Biochemist: The target is the type IV pilus assembly protein PilZ from Desulfovibrionaceae: MDISFDSKNAARGAFRTSLPGLVIKISGYPEPHNVKDFSVNGLAFASGKDKFEVDSQFEIDFILGKKVILSGLVVKVVRDIGKGLIGCVFVDLNKYQEERLDKLVLEVQKRMILLRKQKGVSA

The starting antibody Fv, with its heavy chain (HC) and light chain (LC) each numbered sequentially, is: VH: QVQLVQSGAEVKKPGASVKVSCKAFGYDFEDSFTHWVRQAPGQGLEWVGWIYNDSDKTNYAQKFQGRVTMTRDTSISTAYMELSRLRSDDTAVYYCARSEVFKGELDIWGQGTMVTVSS VL: DIQMTQSPSSVSASVGDRVTIACRASESVLNELNWYQQRPGKAPQLLIYAAKRLQSGVPSRFSGSGSGTDFTLTINSLQPEDFATYYCQQSLRDPLTFGGGTKLEIK

Backbone model:
Amino acid sequence: MDISFDSKNAARGAFRTSLPGLVIKISGYPEPHNVKDFSVNGLAFASGKDKFEVDSQFEIDFILGKKVILSGLVVKVVRDIGKGLIGCVFVDLNKYQEERLDKLVLEVQKRMILLRKQKGVSA
Amino acid sequence: QVQLVQSGAEVKKPGASVKVSCKAFGYDFEDSFTHWVRQAPGQGLEWVGWIYNDSDKTNYAQKFQGRVTMTRDTSISTAYMELSRLRSDDTAVYYCARSEVFKGELDIWGQGTMVTVSS
Amino acid sequence: DIQMTQSPSSVSASVGDRVTIACRASESVLNELNWYQQRPGKAPQLLIYAAKRLQSGVPSRFSGSGSGTDFTLTINSLQPEDFATYYCQQSLRDPLTFGGGTKLEIK
Repeated sequence: MDISFDSKNAARGAFRTSLPGLVIKISGYPEPHNVKDFSVNGLAFASGKDKFEVDSQFEIDFILGKKVILSGLVVKVVRDIGKGLIGCVFVDLNKYQEERLDKLVLEVQKRMILLRKQKGVSA
Repeated sequence: QVQLVQSGAEVKKPGASVKVSCKAFGYDFEDSFTHWVRQAPGQGLEWVGWIYNDSDKTNYAQKFQGRVTMTRDTSISTAYMELSRLRSDDTAVYYCARSEVFKGELDIWGQGTMVTVSS
Repeated sequence: DIQMTQSPSSVSASVGDRVTIACRASESVLNELNWYQQRPGKAPQLLIYAAKRLQSGVPSRFSGSGSGTDFTLTINSLQPEDFATYYCQQSLRDPLTFGGGTKLEIK
């Protein structure tokens, strides 16, 4: 499967905190789920064939390619967004997790800016 | 620049409907929610509901259920709120505001649309 | 629904003062607590999100603290432009709900 972030037209010029190859592994679910977007306080991910109820909580790992880049995050479902997207907030992040998320968001933002410049899209 | 621009003030009689527009500039309209928040004169803020701009999915506060309809036209990056069977206590400034898909904070606000309901 | 209670409803202060505003949720909202400033005749503006994080462009004299049910907005060294109404708002659960507001007036 091609693990790609939102394939929406780059000509829209929107800056998103999504990165090709970024998925989450949800404890208790065998298949990874694509991350639509994420921030320091939450994420939206694709539900795929699985069902997720509002107010449910579960543990996730962020995986880029084959590597776990941040593990043991607890999330709570706060919205069924529609179009197969589930919105979550992080629960009880410790300082290490907060700092790691800050760095990850920043790194994704930097990469997306670079990709826009390489394609000639004004930042 | 990022901004939300709303339609002009409306004066309505009780029982009528009003439709307020909210046009987005400078961001990916479809990857966001449009919220509607109202403020009666001299009063606080009251959430009316949201629409996810990439779909027809909505969620309304219970007190507006059955009277409010939120829509959008993605081709012109515009959200709409229609409130029917107006009464005098619907007199308020109606704001649109943006939140990102996984966030609930309202980081960009429109200038507000005054809706006055009087006989 | 999650009720948000702000106190005080108004406060009178001088330029240079330190002011604190309290917000209490009727049940835990985790860190999903936001603060807005509204100047007279203007739309609200986001100041603080996720309880303690400053929105881009907001002066560092503003800070937020708390988690769960009890939250505080602090303004250090008040400036003339800070005289406005402040609202807290929880974003954990629909319907989104706001506190009743705190009007900060010049003494």

Structural biologist: All structures and binding outcomes here are computed rather than measured, with each variant judged by its predicted interface.

Biochemist: What does HC D31W do?

Structural biologist: HC D31, in CDR-H1, rests against target R16 and forms a salt bridge with target K36. The variant ranks far lower than the start, which remains the reference. No reliable pose emerges, so I can only suggest that tryptophan is too bulky here.

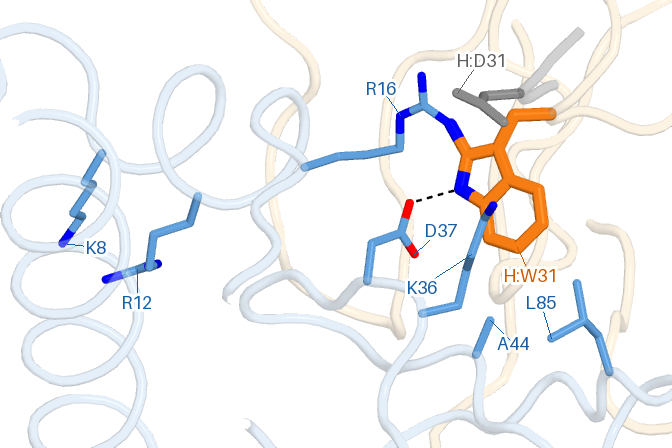
HC D31W near target R16, K36 and D37, with the old side chain gray, the new one orange and target residues blue. The close-ups each come from a single predicted structure, whose polar contacts are dashed; the text goes by what most predictions agree on, which may be fewer bonds.

Biochemist: And HC F102H?

Structural biologist: This CDR-H3 phenylalanine lies against target D37, F38, S39, G42, L43 and A44. With histidine, the design is predicted to bind more tightly and becomes the reference. The pose shifts, and histidine keeps those neighbours while hydrogen bonding to target D37 and S39. This partly polar patch probably suits a smaller, more polar side chain.

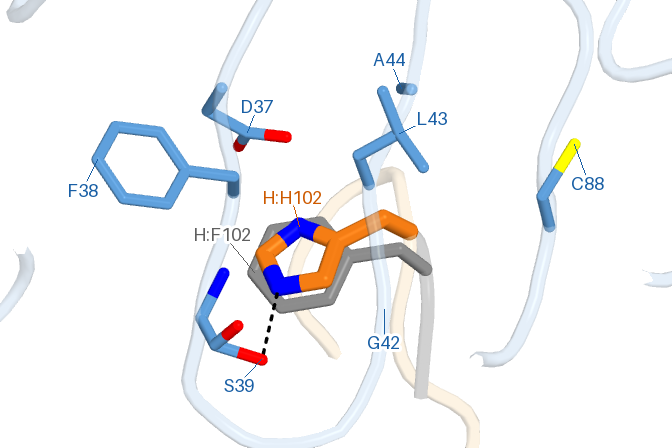
HC F102H among target D37, F38, S39, G42, L43 and A44.

Biochemist: What about LC E32Q?

Structural biologist: The glutamate, in CDR-L1, touches target V89. Glutamine ranks higher and is carried forward. It retains that contact and adds a hydrogen bond to target N41, although the pose moves, parting HC D31 from target R16 and LC A50 from target N41. A neutral amide is plausibly easier to bury beside valine than a charge.

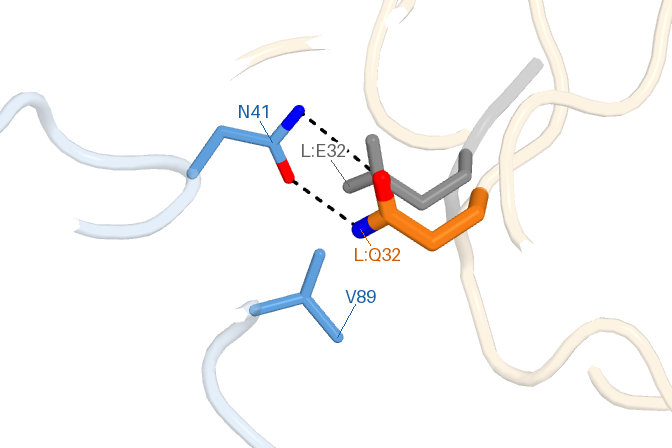
LC E32Q beside target N41 and V89.

Biochemist: How does HC E30Y fare?

Structural biologist: HC E30, in CDR-H1, only grazes target R16. The ranking is about the same, so the reference stands. Tyrosine finds no lasting partner, suggesting a peripheral position.

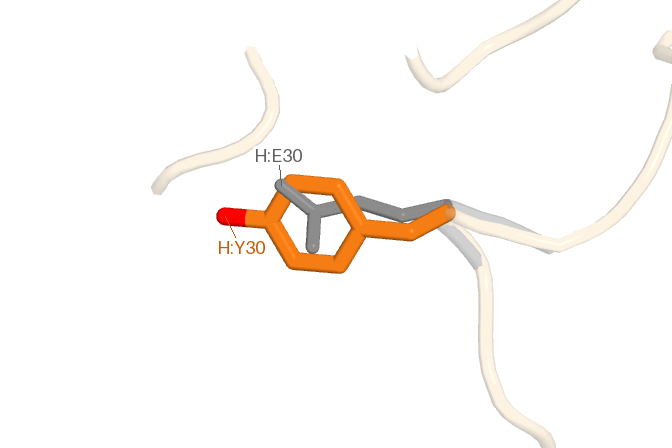
HC E30Y, with the old binder overlaid on the new pose and no target residue near enough to draw.

Biochemist: What happens with HC H102P?

Structural biologist: In the reference, the histidine covers the patch around target F38 and L43 and hydrogen bonds to target S39. Proline is predicted to bind far more weakly and is dropped. The complex cannot be modelled with confidence, but proline restricts the backbone and lacks an amide hydrogen, so it may distort CDR-H3.

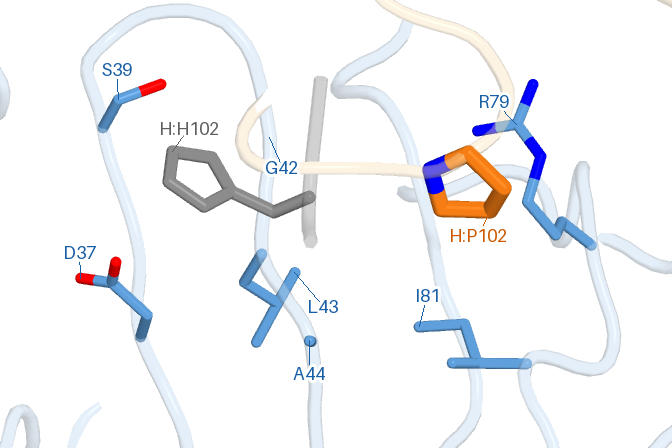
HC H102P overlaid on the earlier design's pose, near target D37, S39 and L43.

Biochemist: And LC L30V?

Structural biologist: This CDR-L1 leucine brushes target K76, V89 and V91. The variant ranks lower, so leucine stays. Valine settles against target V91, and LC L92 gains contact with target K76. Those contacts do not explain the decline.

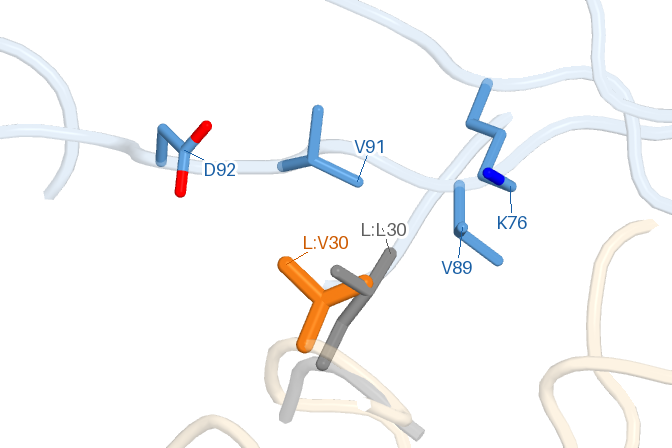
LC L30V near target K76, V89, V91 and D92.

Biochemist: What comes of LC D94N?

Structural biologist: The aspartate, in CDR-L3, makes a salt bridge with target R79. With asparagine, the Fv is predicted to bind more weakly, and the change is set aside. Asparagine has no steady partner. Target R79 gains a hydrogen bond to the LC S91 backbone but loses its packing with HC F33 and W50, so the negative charge probably helps position that arginine.

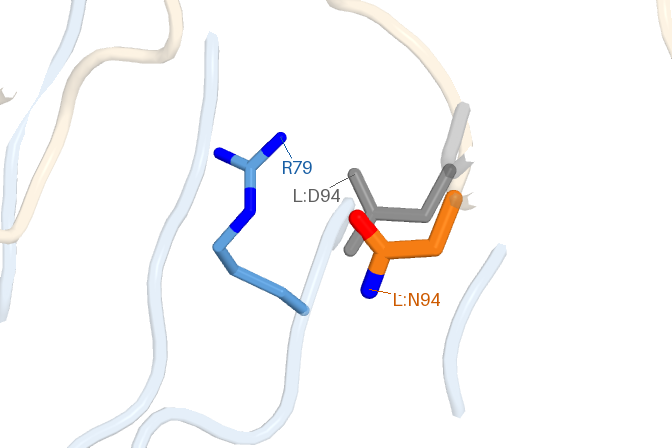
LC D94N beside target R79.

Biochemist: How about HC D31S?

Structural biologist: HC D31 still pairs with target K36. Serine ranks about level, leaving the reference unchanged. It makes no consistent contact, but in the shifted pose HC H102 hydrogen bonds to the backbone of target G42, and HC K103 to target S39. These may offset the missing salt bridge, and lost charge alone seems unlikely to explain the tryptophan result.

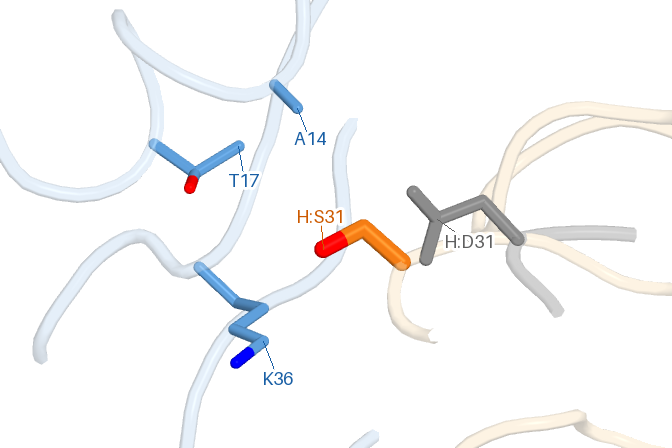
HC D31S near target A14, T17 and K36.

Biochemist: What does LC R93K do?

Structural biologist: This CDR-L3 arginine forms a salt bridge with target D55 while sitting near the like charge of target K76. Predicted binding hardly changes, and arginine is retained. The pose shifts, with lysine just reaching target D55. Reduced attraction and reduced repulsion may cancel.

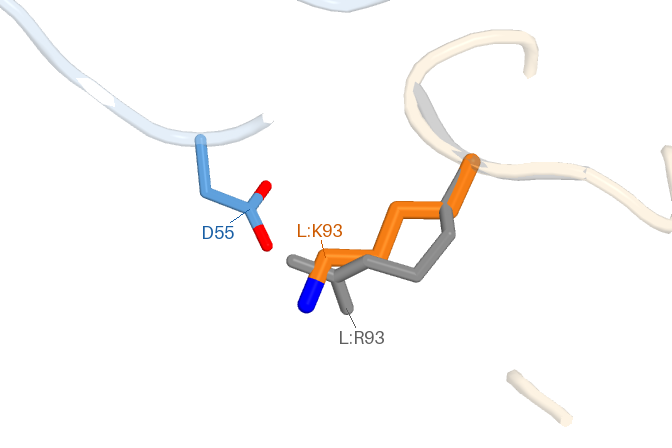
LC R93K near target D55, with the old binder overlaid on the new pose.

Biochemist: And HC W50E?

Structural biologist: The CDR-H2 tryptophan leans on target R79. The variant ranks much like the reference and is not adopted. Despite its complementary charge, glutamate forms no stable contact. The tryptophan's packing appears to contribute little.

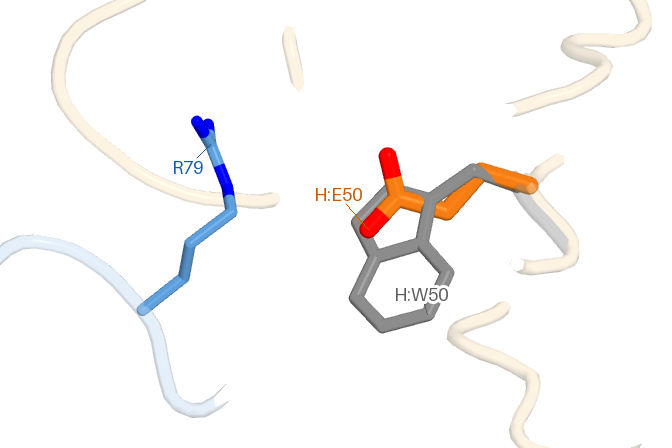
HC W50E beside target R79.

Biochemist: Where does HC H102S rank?

Structural biologist: The histidine spans its usual patch, hydrogen bonded to target S39. Serine comes out roughly even, so histidine stays. The smaller residue still touches target D37, F38 and L43. Apparently neither the ring nor that hydrogen bond is essential, and histidine's advantage over phenylalanine may reflect polarity or fit.

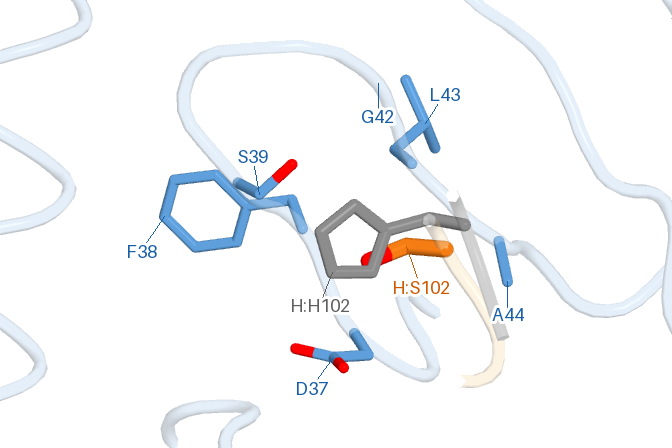
HC H102S among target D37, F38, S39 and L43.

Biochemist: What about HC G104Q?

Structural biologist: This CDR-H3 glycine has no persistent contact with the target. The variant is predicted to bind more tightly and becomes the reference. Glutamine hydrogen bonds to target R79 and packs against target V89, probably filling unused space. Elsewhere, HC Y52 meets target K83, LC Y49 meets target N41, and HC H102 trades its hydrogen bond to target S39 for a backbone-to-backbone one with target L43.

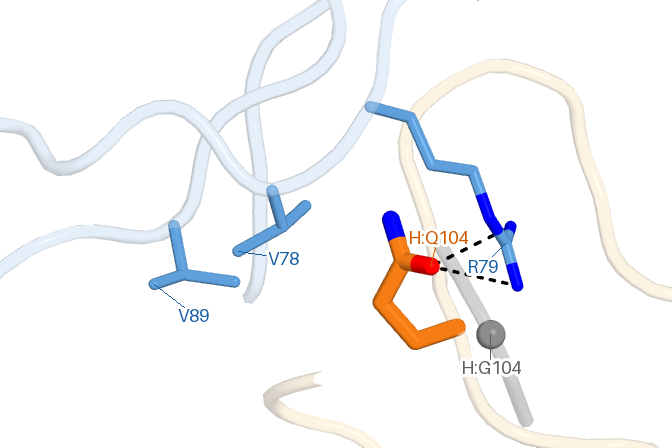
HC G104Q near target V78, R79 and V89.

Biochemist: How does LC L92I compare?

Structural biologist: The CDR-L3 leucine lightly touches target K76, V78 and V89. The ranking holds about steady, and leucine remains. Isoleucine sits against target V78, suggesting that either hydrophobic shape serves.

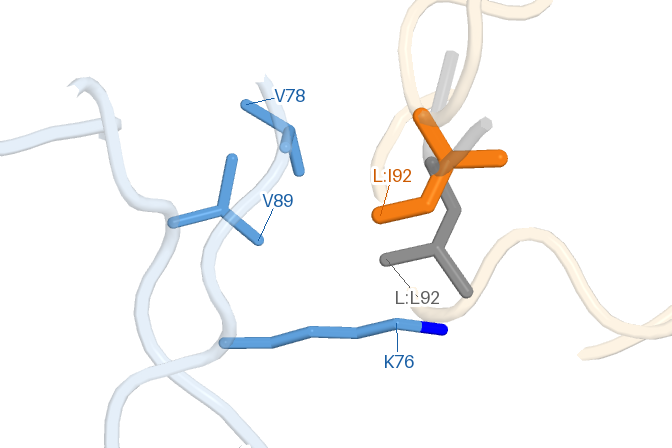
LC L92I near target K76, V78 and V89.

Biochemist: And HC F33D?

Structural biologist: This CDR-H1 ring lies against target R79 and I81. Aspartate ranks lower and is not kept. It forms a salt bridge with target R79, but the ring's packing disappears, as does the bridge from LC D94 to that arginine. HC H102 also loses its backbone bond with target L43 while gaining a hydrogen bond to target D37. The new acid seems to displace an existing partner at the cost of nonpolar contact.

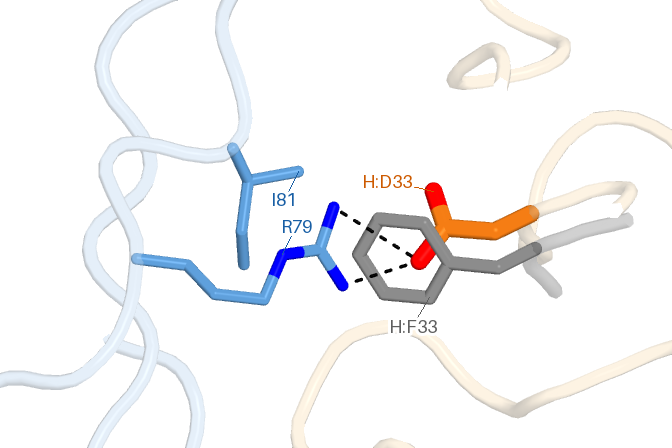
HC F33D beside target R79 and I81.

Biochemist: Which design ranks highest overall?

Structural biologist: The one combining HC F102H, HC G104Q and LC E32Q. It ranks far higher than the start and has a confidently predicted interface: VH: QVQLVQSGAEVKKPGASVKVSCKAFGYDFEDSFTHWVRQAPGQGLEWVGWIYNDSDKTNYAQKFQGRVTMTRDTSISTAYMELSRLRSDDTAVYYCARSEVHKQELDIWGQGTMVTVSS VL: DIQMTQSPSSVSASVGDRVTIACRASESVLNQLNWYQQRPGKAPQLLIYAAKRLQSGVPSRFSGSGSGTDFTLTINSLQPEDFATYYCQQSLRDPLTFGGGTKLEIK

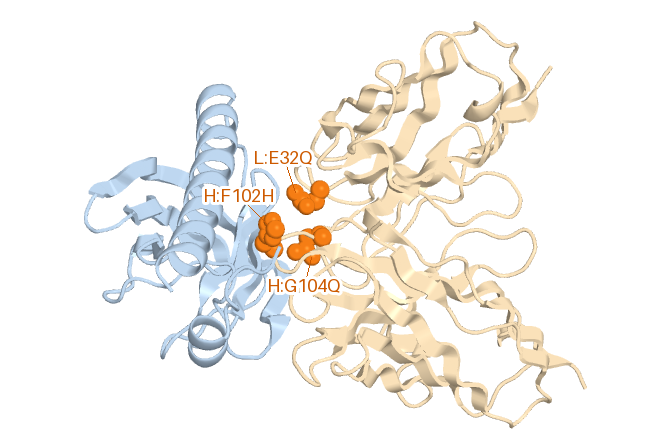
The final complex, with the target pale blue, the binder pale orange and the side chains from HC F102H, HC G104Q and LC E32Q as orange spheres.

Biochemist: So what does this target want from a binder?

Structural biologist: The predictions favor polar side chains that also pack: histidine or serine at HC 102 against target D37, F38 and L43, glutamine at LC 32 between target N41 and V89, and glutamine at HC 104 reaching target R79 and V89. Around target R79, they prefer an aromatic ring at HC 33 and an acid at LC 94. HC Y52 on target I81, and salt bridges from LC K52 and R53 to target E98 and D102, also line the modelled interface, though no variant tests them.

HC 30, HC 50, LC 92 and LC 93 tolerate the changes tried, and HC 31 accepts serine. The predictions argue against tryptophan at HC 31, proline at HC 102, valine at LC 30, neutralizing LC 94, and exchanging the HC 33 ring for an acid.